The target is a DUF4136 domain-containing protein from Reichenbachiellaceae.

Target sequence: MKRLFPAFISIIVLFSCTPEGMRTWSSSQDYDRKFEKVLVMGLVNDVTLRSDVESELVFAAGKINLKAANGMSLFPPELGKPFEDIERVKARLREKGFDGIITVALIDIRAERYRASQVSYEPLVYYDRFRNYYYRTYDLVYRPGYYSAYSKYFIETNFYELKGGTLVWSGRSEIFDYGELEHFSPAFAKSLFKELLKEEVIAQN

Starting minibinder: MEEFLKAFVAWIPEEERPKVQKIANIFRDAYQDGEIDRDELFENMASLMRIFAPGGKVDEEYVRALFAKYIDQ

Modelled complex:
Amino acid sequence: MKRLFPAFISIIVLFSCTPEGMRTWSSSQDYDRKFEKVLVMGLVNDVTLRSDVESELVFAAGKINLKAANGMSLFPPELGKPFEDIERVKARLREKGFDGIITVALIDIRAERYRASQVSYEPLVYYDRFRNYYYRTYDLVYRPGYYSAYSKYFIETNFYELKGGTLVWSGRSEIFDYGELEHFSPAFAKSLFKELLKEEVIAQN
Amino acid sequence: MEEFLKAFVAWIPEEERPKVQKIANIFRDAYQDGEIDRDELFENMASLMRIFAPGGKVDEEYVRALFAKYIDQ
């Protein structure tokens, strides 16, 4: 790392709050912060990118001793329609030992704009329940041609606790070009779990 | 199970095989770990073939034959 001090540091590394560009929100509600196993569900209308993003997050979860699984194993890569019965899905997930869901969506910056008053981020009302977020986001991103090499995107991540089925954390990445996703996602996955621990969204096991 | 994956991937156009193998490995691991059962594995493999096979067609008879030969006893 170059000689920074810290003009460089004031720019690059360390000293503001969240990783540069990420906007976060965490719930003030009570919930059990000890998670045994979480499902990582990519809402990405590109099967290869979905598998990459899910696997990067599963790998990163393992680095902090959090069990995680790829969501595409339980939500097959059938891209024509959303899963029809979310309550049955949630029951099935609990039977398999899941107590949390991390959704990861790749969103075109033009589809839902975040205003310049981003000193604090607050998720939209429909984010509050996994079911509502899942169907709305699926409708948004699972359109033919949604992803383009000429567009800009951000990663939106929601963390749901399954006991109550409520949103406990939400984050939006910095904006990037679609072609940069392959390099961006490993760093994002590492930053995500670091942030979840820092904000005390999950307890270290 | 490795013979099953090899035979499944051979159905896929050559340029897509690395992508398909990577995803199929995810499904194999989930099945071997008990996260999904035999019928769920079948639906996952069929979905994957629909996405990557020429014309988006699933040859259910072929997938079923592979299951009968390598998965079902």

Every structure and binding outcome here is a computed prediction, not a measurement.

## Trial 1: K19L+A30P+I51V

As a variant of the starting design, K19L+A30P+I51V is predicted to be a far weaker binder. Beforehand, binder Ile51 rests against target Val47 and Pro77, while binder Lys19 and Ala30 only graze the target. The variant cannot be placed reliably, so its contacts are unknown. Proline lacks the backbone NH that a helix needs and may distort helix 2, though no edit is isolated.

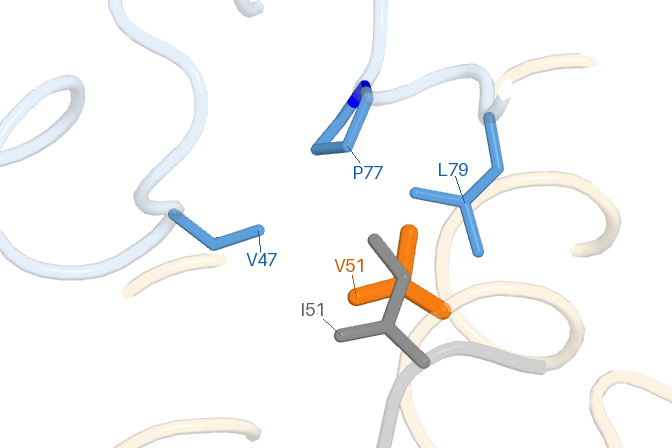
I51V, with the old side chain in gray, the new one in orange, and target Val47, Pro77 and Leu79 in blue. Here and below, any dashes link polar atoms that lie close in one sampled model; the text goes by what most predictions agree on, which may be fewer bonds.

## Trial 2: W11Y+E35L+A53G

Predicted affinity increases following W11Y+E35L+A53G, and this design becomes the running best. In a binder loop, Glu35 forms a salt bridge with target Lys37 and a backbone hydrogen bond with Lys96. Leu35 instead settles against target Leu74 and Phe98. Binder positions 11 and 53 make no lasting target contact before or after, so covering this hydrophobic patch is the likeliest explanation, although the three edits share the credit.

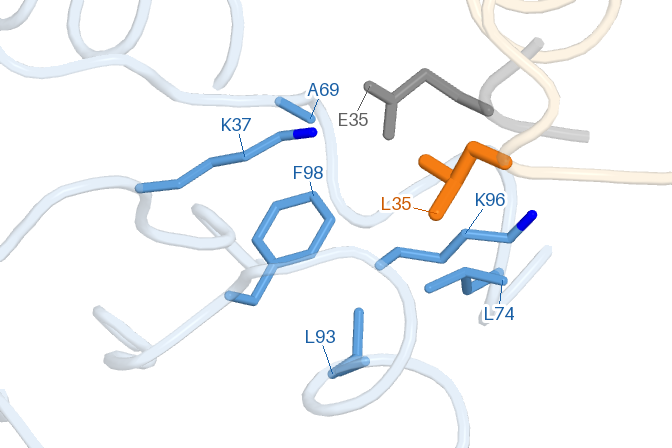
E35L among target Lys37, Leu74, Lys96 and Phe98.

## Trial 3: F27R+S47G+F52K

F27R+S47G+F52K is computed to be unfavorable against the running best. In binder helix 2, Arg27 gains a salt bridge with target Glu78 but gives up the phenylalanine's contact with Met72. In helix 3, Gly47 loses the serine's hydrogen bond to the target Pro77 backbone, and Lys52 only brushes target Val47, where Phe52 sits snugly. A new charge pair apparently does not repay these losses.

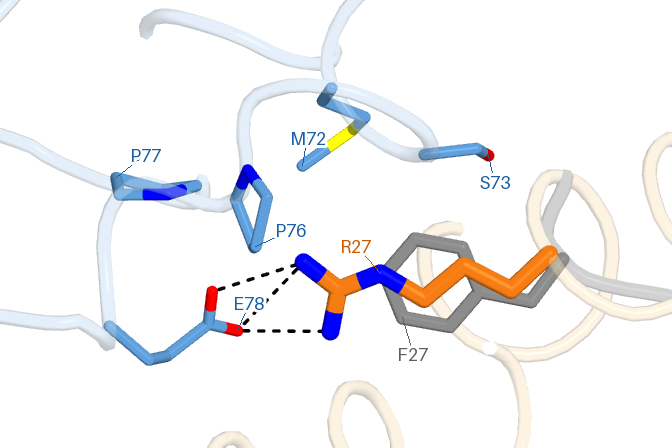
F27R beside target Met72, Ser73 and Glu78.

## Trial 4: L35F+S47D

L35F+S47D gives a far weaker predicted binder than the running best. Binder Phe35 keeps target Phe98 but leaves Leu74 for Lys37 and Ala69. Binder Asp47 loses the hydrogen bond to target Pro77 and brings a negative charge into the neighborhood of Glu78. Either a poorly fitting ring or charge repulsion could contribute.

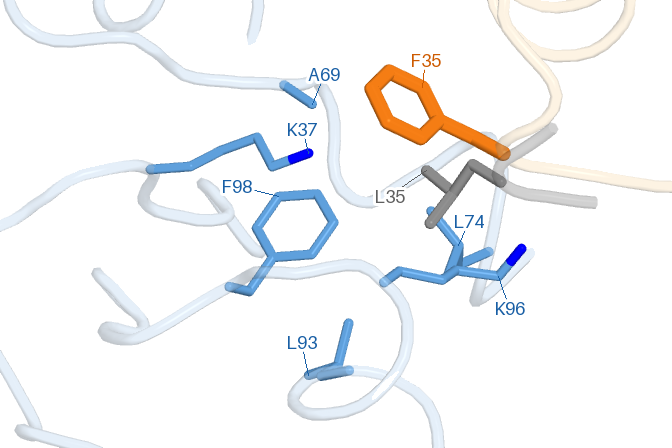
L35F with target Lys37, Ala69, Leu74 and Phe98.

## Trial 5: I26F+N44M+S47G

Modelled affinity falls sharply below the running best following I26F+N44M+S47G. Before the edits, binder Ile26 lies against target Asn70, and binder Asn44 and Ser47 hydrogen-bond to the target backbone at Ser73 and Pro77. Neither methionine nor glycine has a side-chain donor to replace those bonds, and phenylalanine adds bulk. These remain possible causes only, because no dependable arrangement of the new complex emerges.

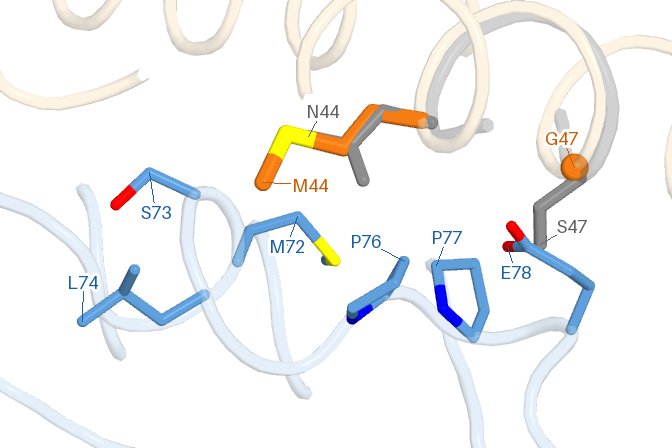
N44M+S47G along the target stretch from Met72 to Glu78.

## Trial 6: I26A+I36V+E40R

The prediction for I26A+I36V+E40R is unfavorable relative to the running best. Binder Ala26 still reaches target Asn70, and in the binder loop position 36 shifts from target Ser73 to Leu74. In helix 3, reversing the charge of binder Glu40 removes its salt bridge with target Arg92. The cost may lie in that lost pair, in the smaller nonpolar side chains, or in both.

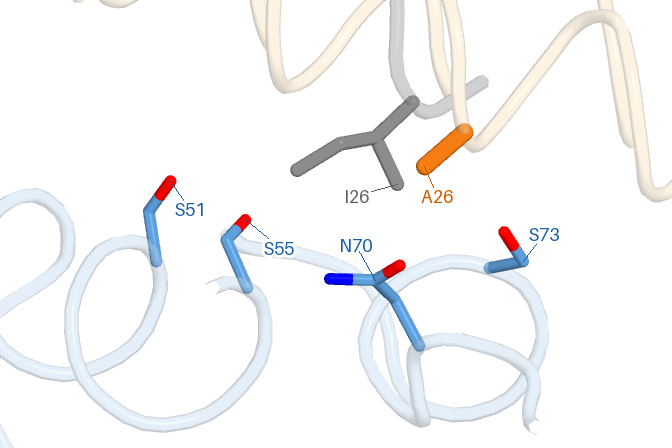
I26A near target Ser51, Ser55, Asn70 and Ser73.

## Trial 7: I51E+F52Y

I51E+F52Y is expected to bind about as well as the running best. In helix 3, binder Glu51 leaves target Val47 and Pro77, stays against Glu78 and hydrogen-bonds to the Leu79 backbone. Binder Tyr52 has a looser hold on target Val47 than phenylalanine does. The new polar contact may offset the lost nonpolar ones, but neither edit is kept.

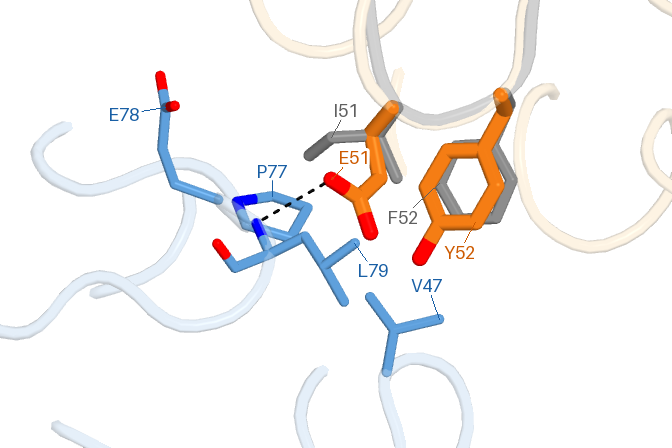
I51E+F52Y near target Val47, Pro77, Glu78 and Leu79, with the old binder laid onto the new pose.

## Trial 8: K22Q+E40R+I51V

Predicted affinity stays near that of the running best following K22Q+E40R+I51V, and the edits are not kept. Binder positions 22 and 40 lose their salt bridges with target Asp52 and Arg92. However, binder Lys19 takes over Asp52 and Arg40 leans on target Phe83, which may compensate. Binder Val51 retains target Val47 and Glu78 but not Pro77. Neither original charge pair seems indispensable, which casts more suspicion on the two smaller side chains of trial 6.

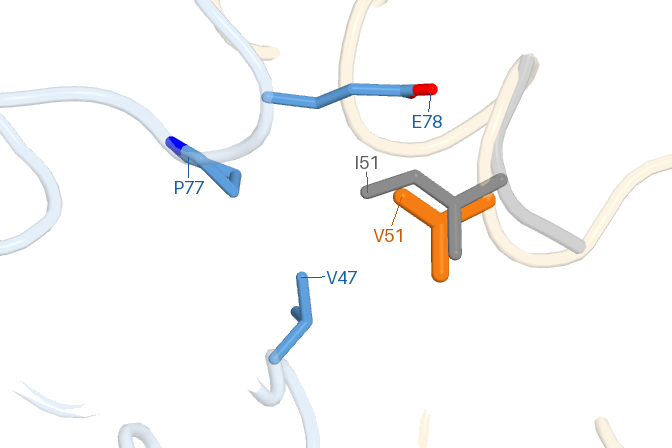
I51V facing target Val47, Pro77 and Glu78.

## Trial 9: I26L+A30R+E40D

Compared with the running best, I26L+A30R+E40D is unfavorable for predicted binding. Binder Leu26 keeps target Asn70, Asp40 keeps the salt bridge with target Arg92, and Arg30 meets target Ser73 more fully than alanine does. These contacts do not explain the decline. One clue lies elsewhere: binder Leu35 loses target Leu74, suggesting that the edits displace the loop.

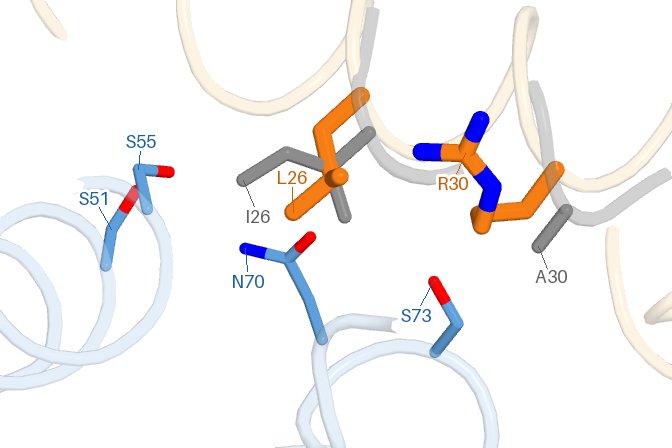
I26L+A30R beside target Ser51, Ser55, Asn70 and Ser73.

## Trial 10: L35N+F52H

L35N+F52H is modelled as a much weaker binder than the running best. Binder Asn35 abandons target Leu74 and Phe98 and hydrogen-bonds to Lys37. Binder His52 only skims target Val47, and its neighbor Ile51 loses that residue too. Asparagine is close to leucine in size, so polarity is a plausible problem, though two hydrophobic patches are disturbed at once.

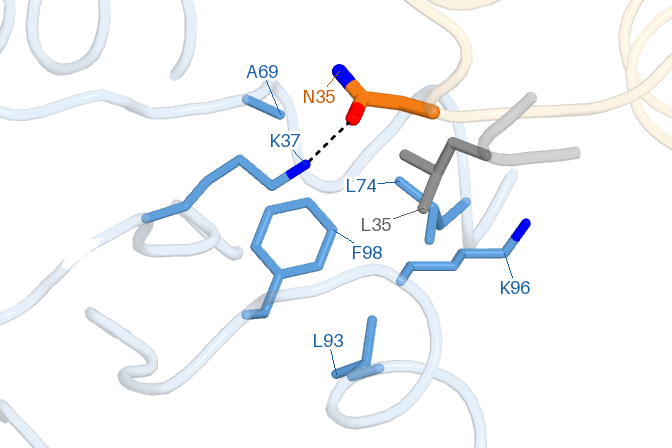
L35N among target Lys37, Leu74, Lys96 and Phe98.

## Trial 11: A46K+V63L

Computed affinity rises above the running best following A46K+V63L, and both edits are carried forward with those of trial 2. Neither binder position 46 in helix 3 nor position 63 in helix 4 holds a consistent target contact, before or after. Binder Ser47 even loses its hydrogen bond to target Pro77, so that bond appears dispensable. The contacts do not explain the gain; an effect on the binder's own fold is one possibility.

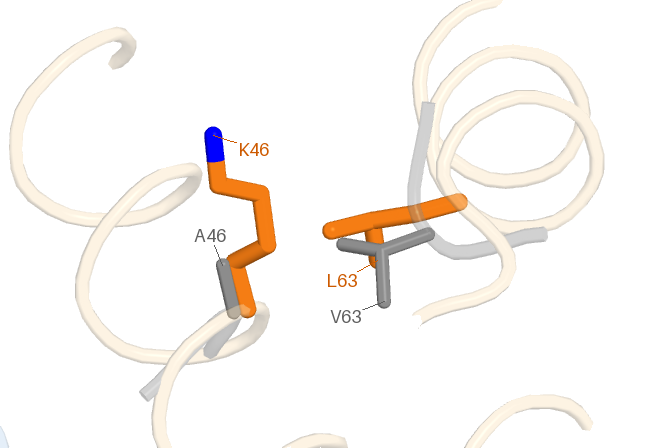
A46K+V63L, with no target residue close enough to be drawn.

## Trial 12: I12F+I71V

I12F+I71V has essentially no predicted effect, and the new running best stands. Binder position 12 lies in a loop and position 71 in helix 4. Neither engages the target steadily with either side chain, which is consistent with these nonpolar exchanges being tolerated.

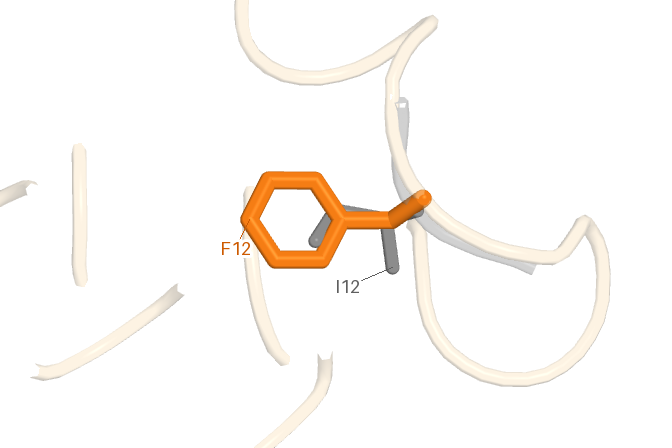
I12F, with no target residue near enough to show.

## Trial 13: I26M+L35H

As a variant of the running best, I26M+L35H is predicted to bind far more weakly. Binder Met26 keeps target Asn70 and adds Ser51 and Ser73. Binder His35 trades target Leu74 and Phe98 for Lys37 and Ala69, and its backbone hydrogen bond moves from Arg92 to Lys96. Binder Ile51 also loses target Val47. Glutamate, phenylalanine, asparagine and histidine at position 35 all contact Lys37 and miss Leu74, suggesting that leucine fits best, although none is tested alone.

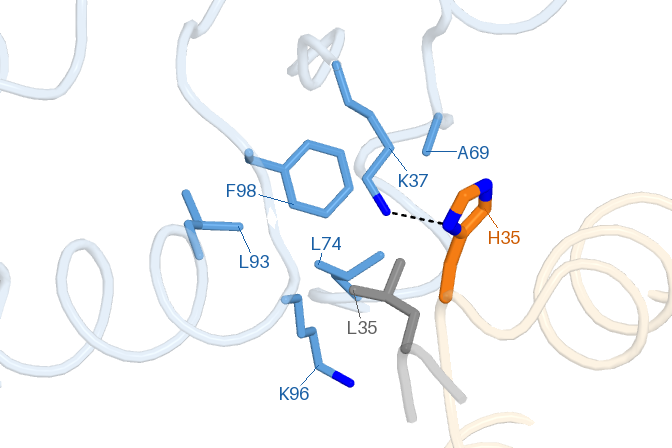
L35H with target Lys37, Ala69, Leu74, Lys96 and Phe98.

## Trial 14: K6R+I51V

Expected affinity is roughly maintained following K6R+I51V, so the running best is unchanged. Binder position 6, in helix 1, has no stable target contact in either form. The shorter Val51 lets go of target Pro77 and Glu78 but retains Val47. Valine is tolerated here as in trial 8, which points toward A30P or K19L as the trouble in trial 1.

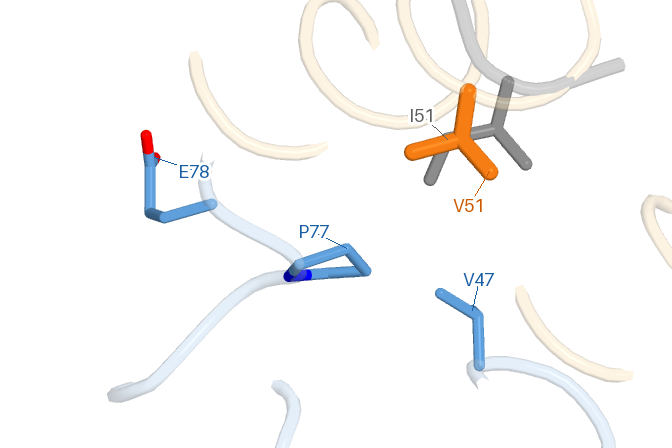
I51V beside target Val47, Pro77 and Glu78.

## Trial 15: K19T+G34Y

K19T+G34Y is predicted to be unfavorable against the running best. Both positions go from glancing contacts to closer ones: binder Thr19 sits against target Thr48, and binder Tyr34 makes a backbone hydrogen bond with target Lys96. The contacts therefore do not account for the loss. The loop may need glycine's flexibility, or the charge of Lys19 may be useful near target Asp52.

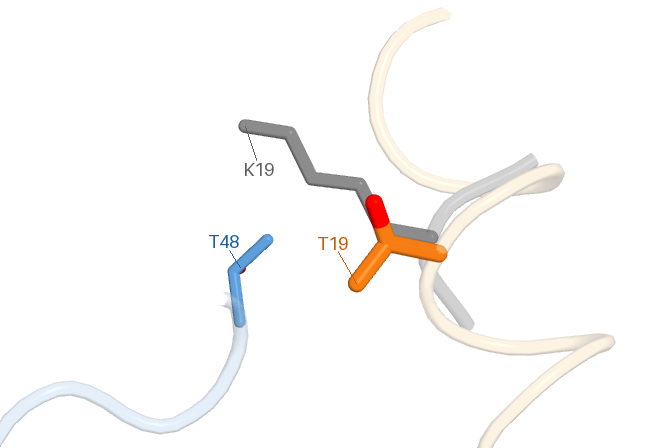
K19T next to target Thr48.

## Trial 16: E40I+F52Y

E40I+F52Y yields a weaker predicted binder than the running best. Binder Ile40 loses the salt bridge with target Arg92 and only grazes Ser73, while Tyr52 exchanges nonpolar contact with target Val47 for a hydrogen bond to Thr48. Tyr52 is tolerated in trial 7 and loss of Glu40 in trial 8, so the difference may be that the compensating contacts seen there are absent here.

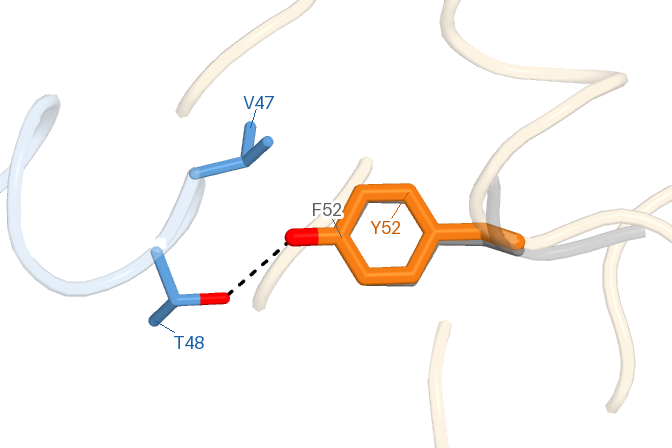
F52Y near target Val47 and Thr48.

## What the target wants

The overall best is the design from trial 11, which carries W11Y+E35L+A46K+A53G+V63L. It is predicted to bind better than the start, and its interface is modelled with confidence.

Final sequence: MEEFLKAFVAYIPEEERPKVQKIANIFRDAYQDGLIDRDELFENMKSLMRIFGPGGKVDEEYLRALFAKYIDQ

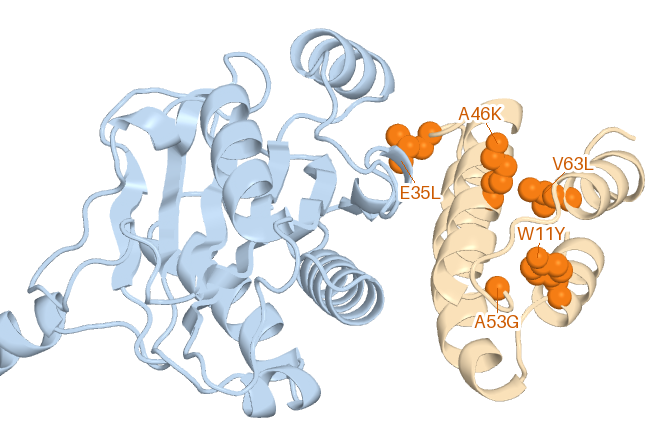
The whole final complex, with the target in pale blue, the binder in pale orange and the side chains that differ from the start as orange spheres.

The predictions favor nonpolar side chains in three places. Binder Leu35 covers target Leu74 and Phe98, the most consistent preference in these trials. Binder Ile23, Ile26, Phe27 and Ile36 lie across target Ser51, Asn70, Met72 and Ser73. Binder Ile51 and Phe52 meet target Val47, with more latitude: valine is tolerated at 51, as is Glu51 paired with Tyr52.

Polar contacts complete the interface. Binder Asn44 hydrogen-bonds to the target Ser73 backbone, binder Ser47 rests against target Glu78, and binder Lys22, Glu40 and Arg50 pair with target Asp52, Arg92 and Glu78, respectively. The first two salt bridges appear replaceable when other contacts form.

Because every trial combines edits, the cautions are inferences. The predictions disfavor designs with polar or aromatic residues at binder position 35, proline within helix 2, replacements for Ile26, Phe27 or Asn44, or lysine or histidine in place of Phe52. They generally favor keeping the hydrophobic patches covered over trading that coverage for another hydrogen bond or salt bridge.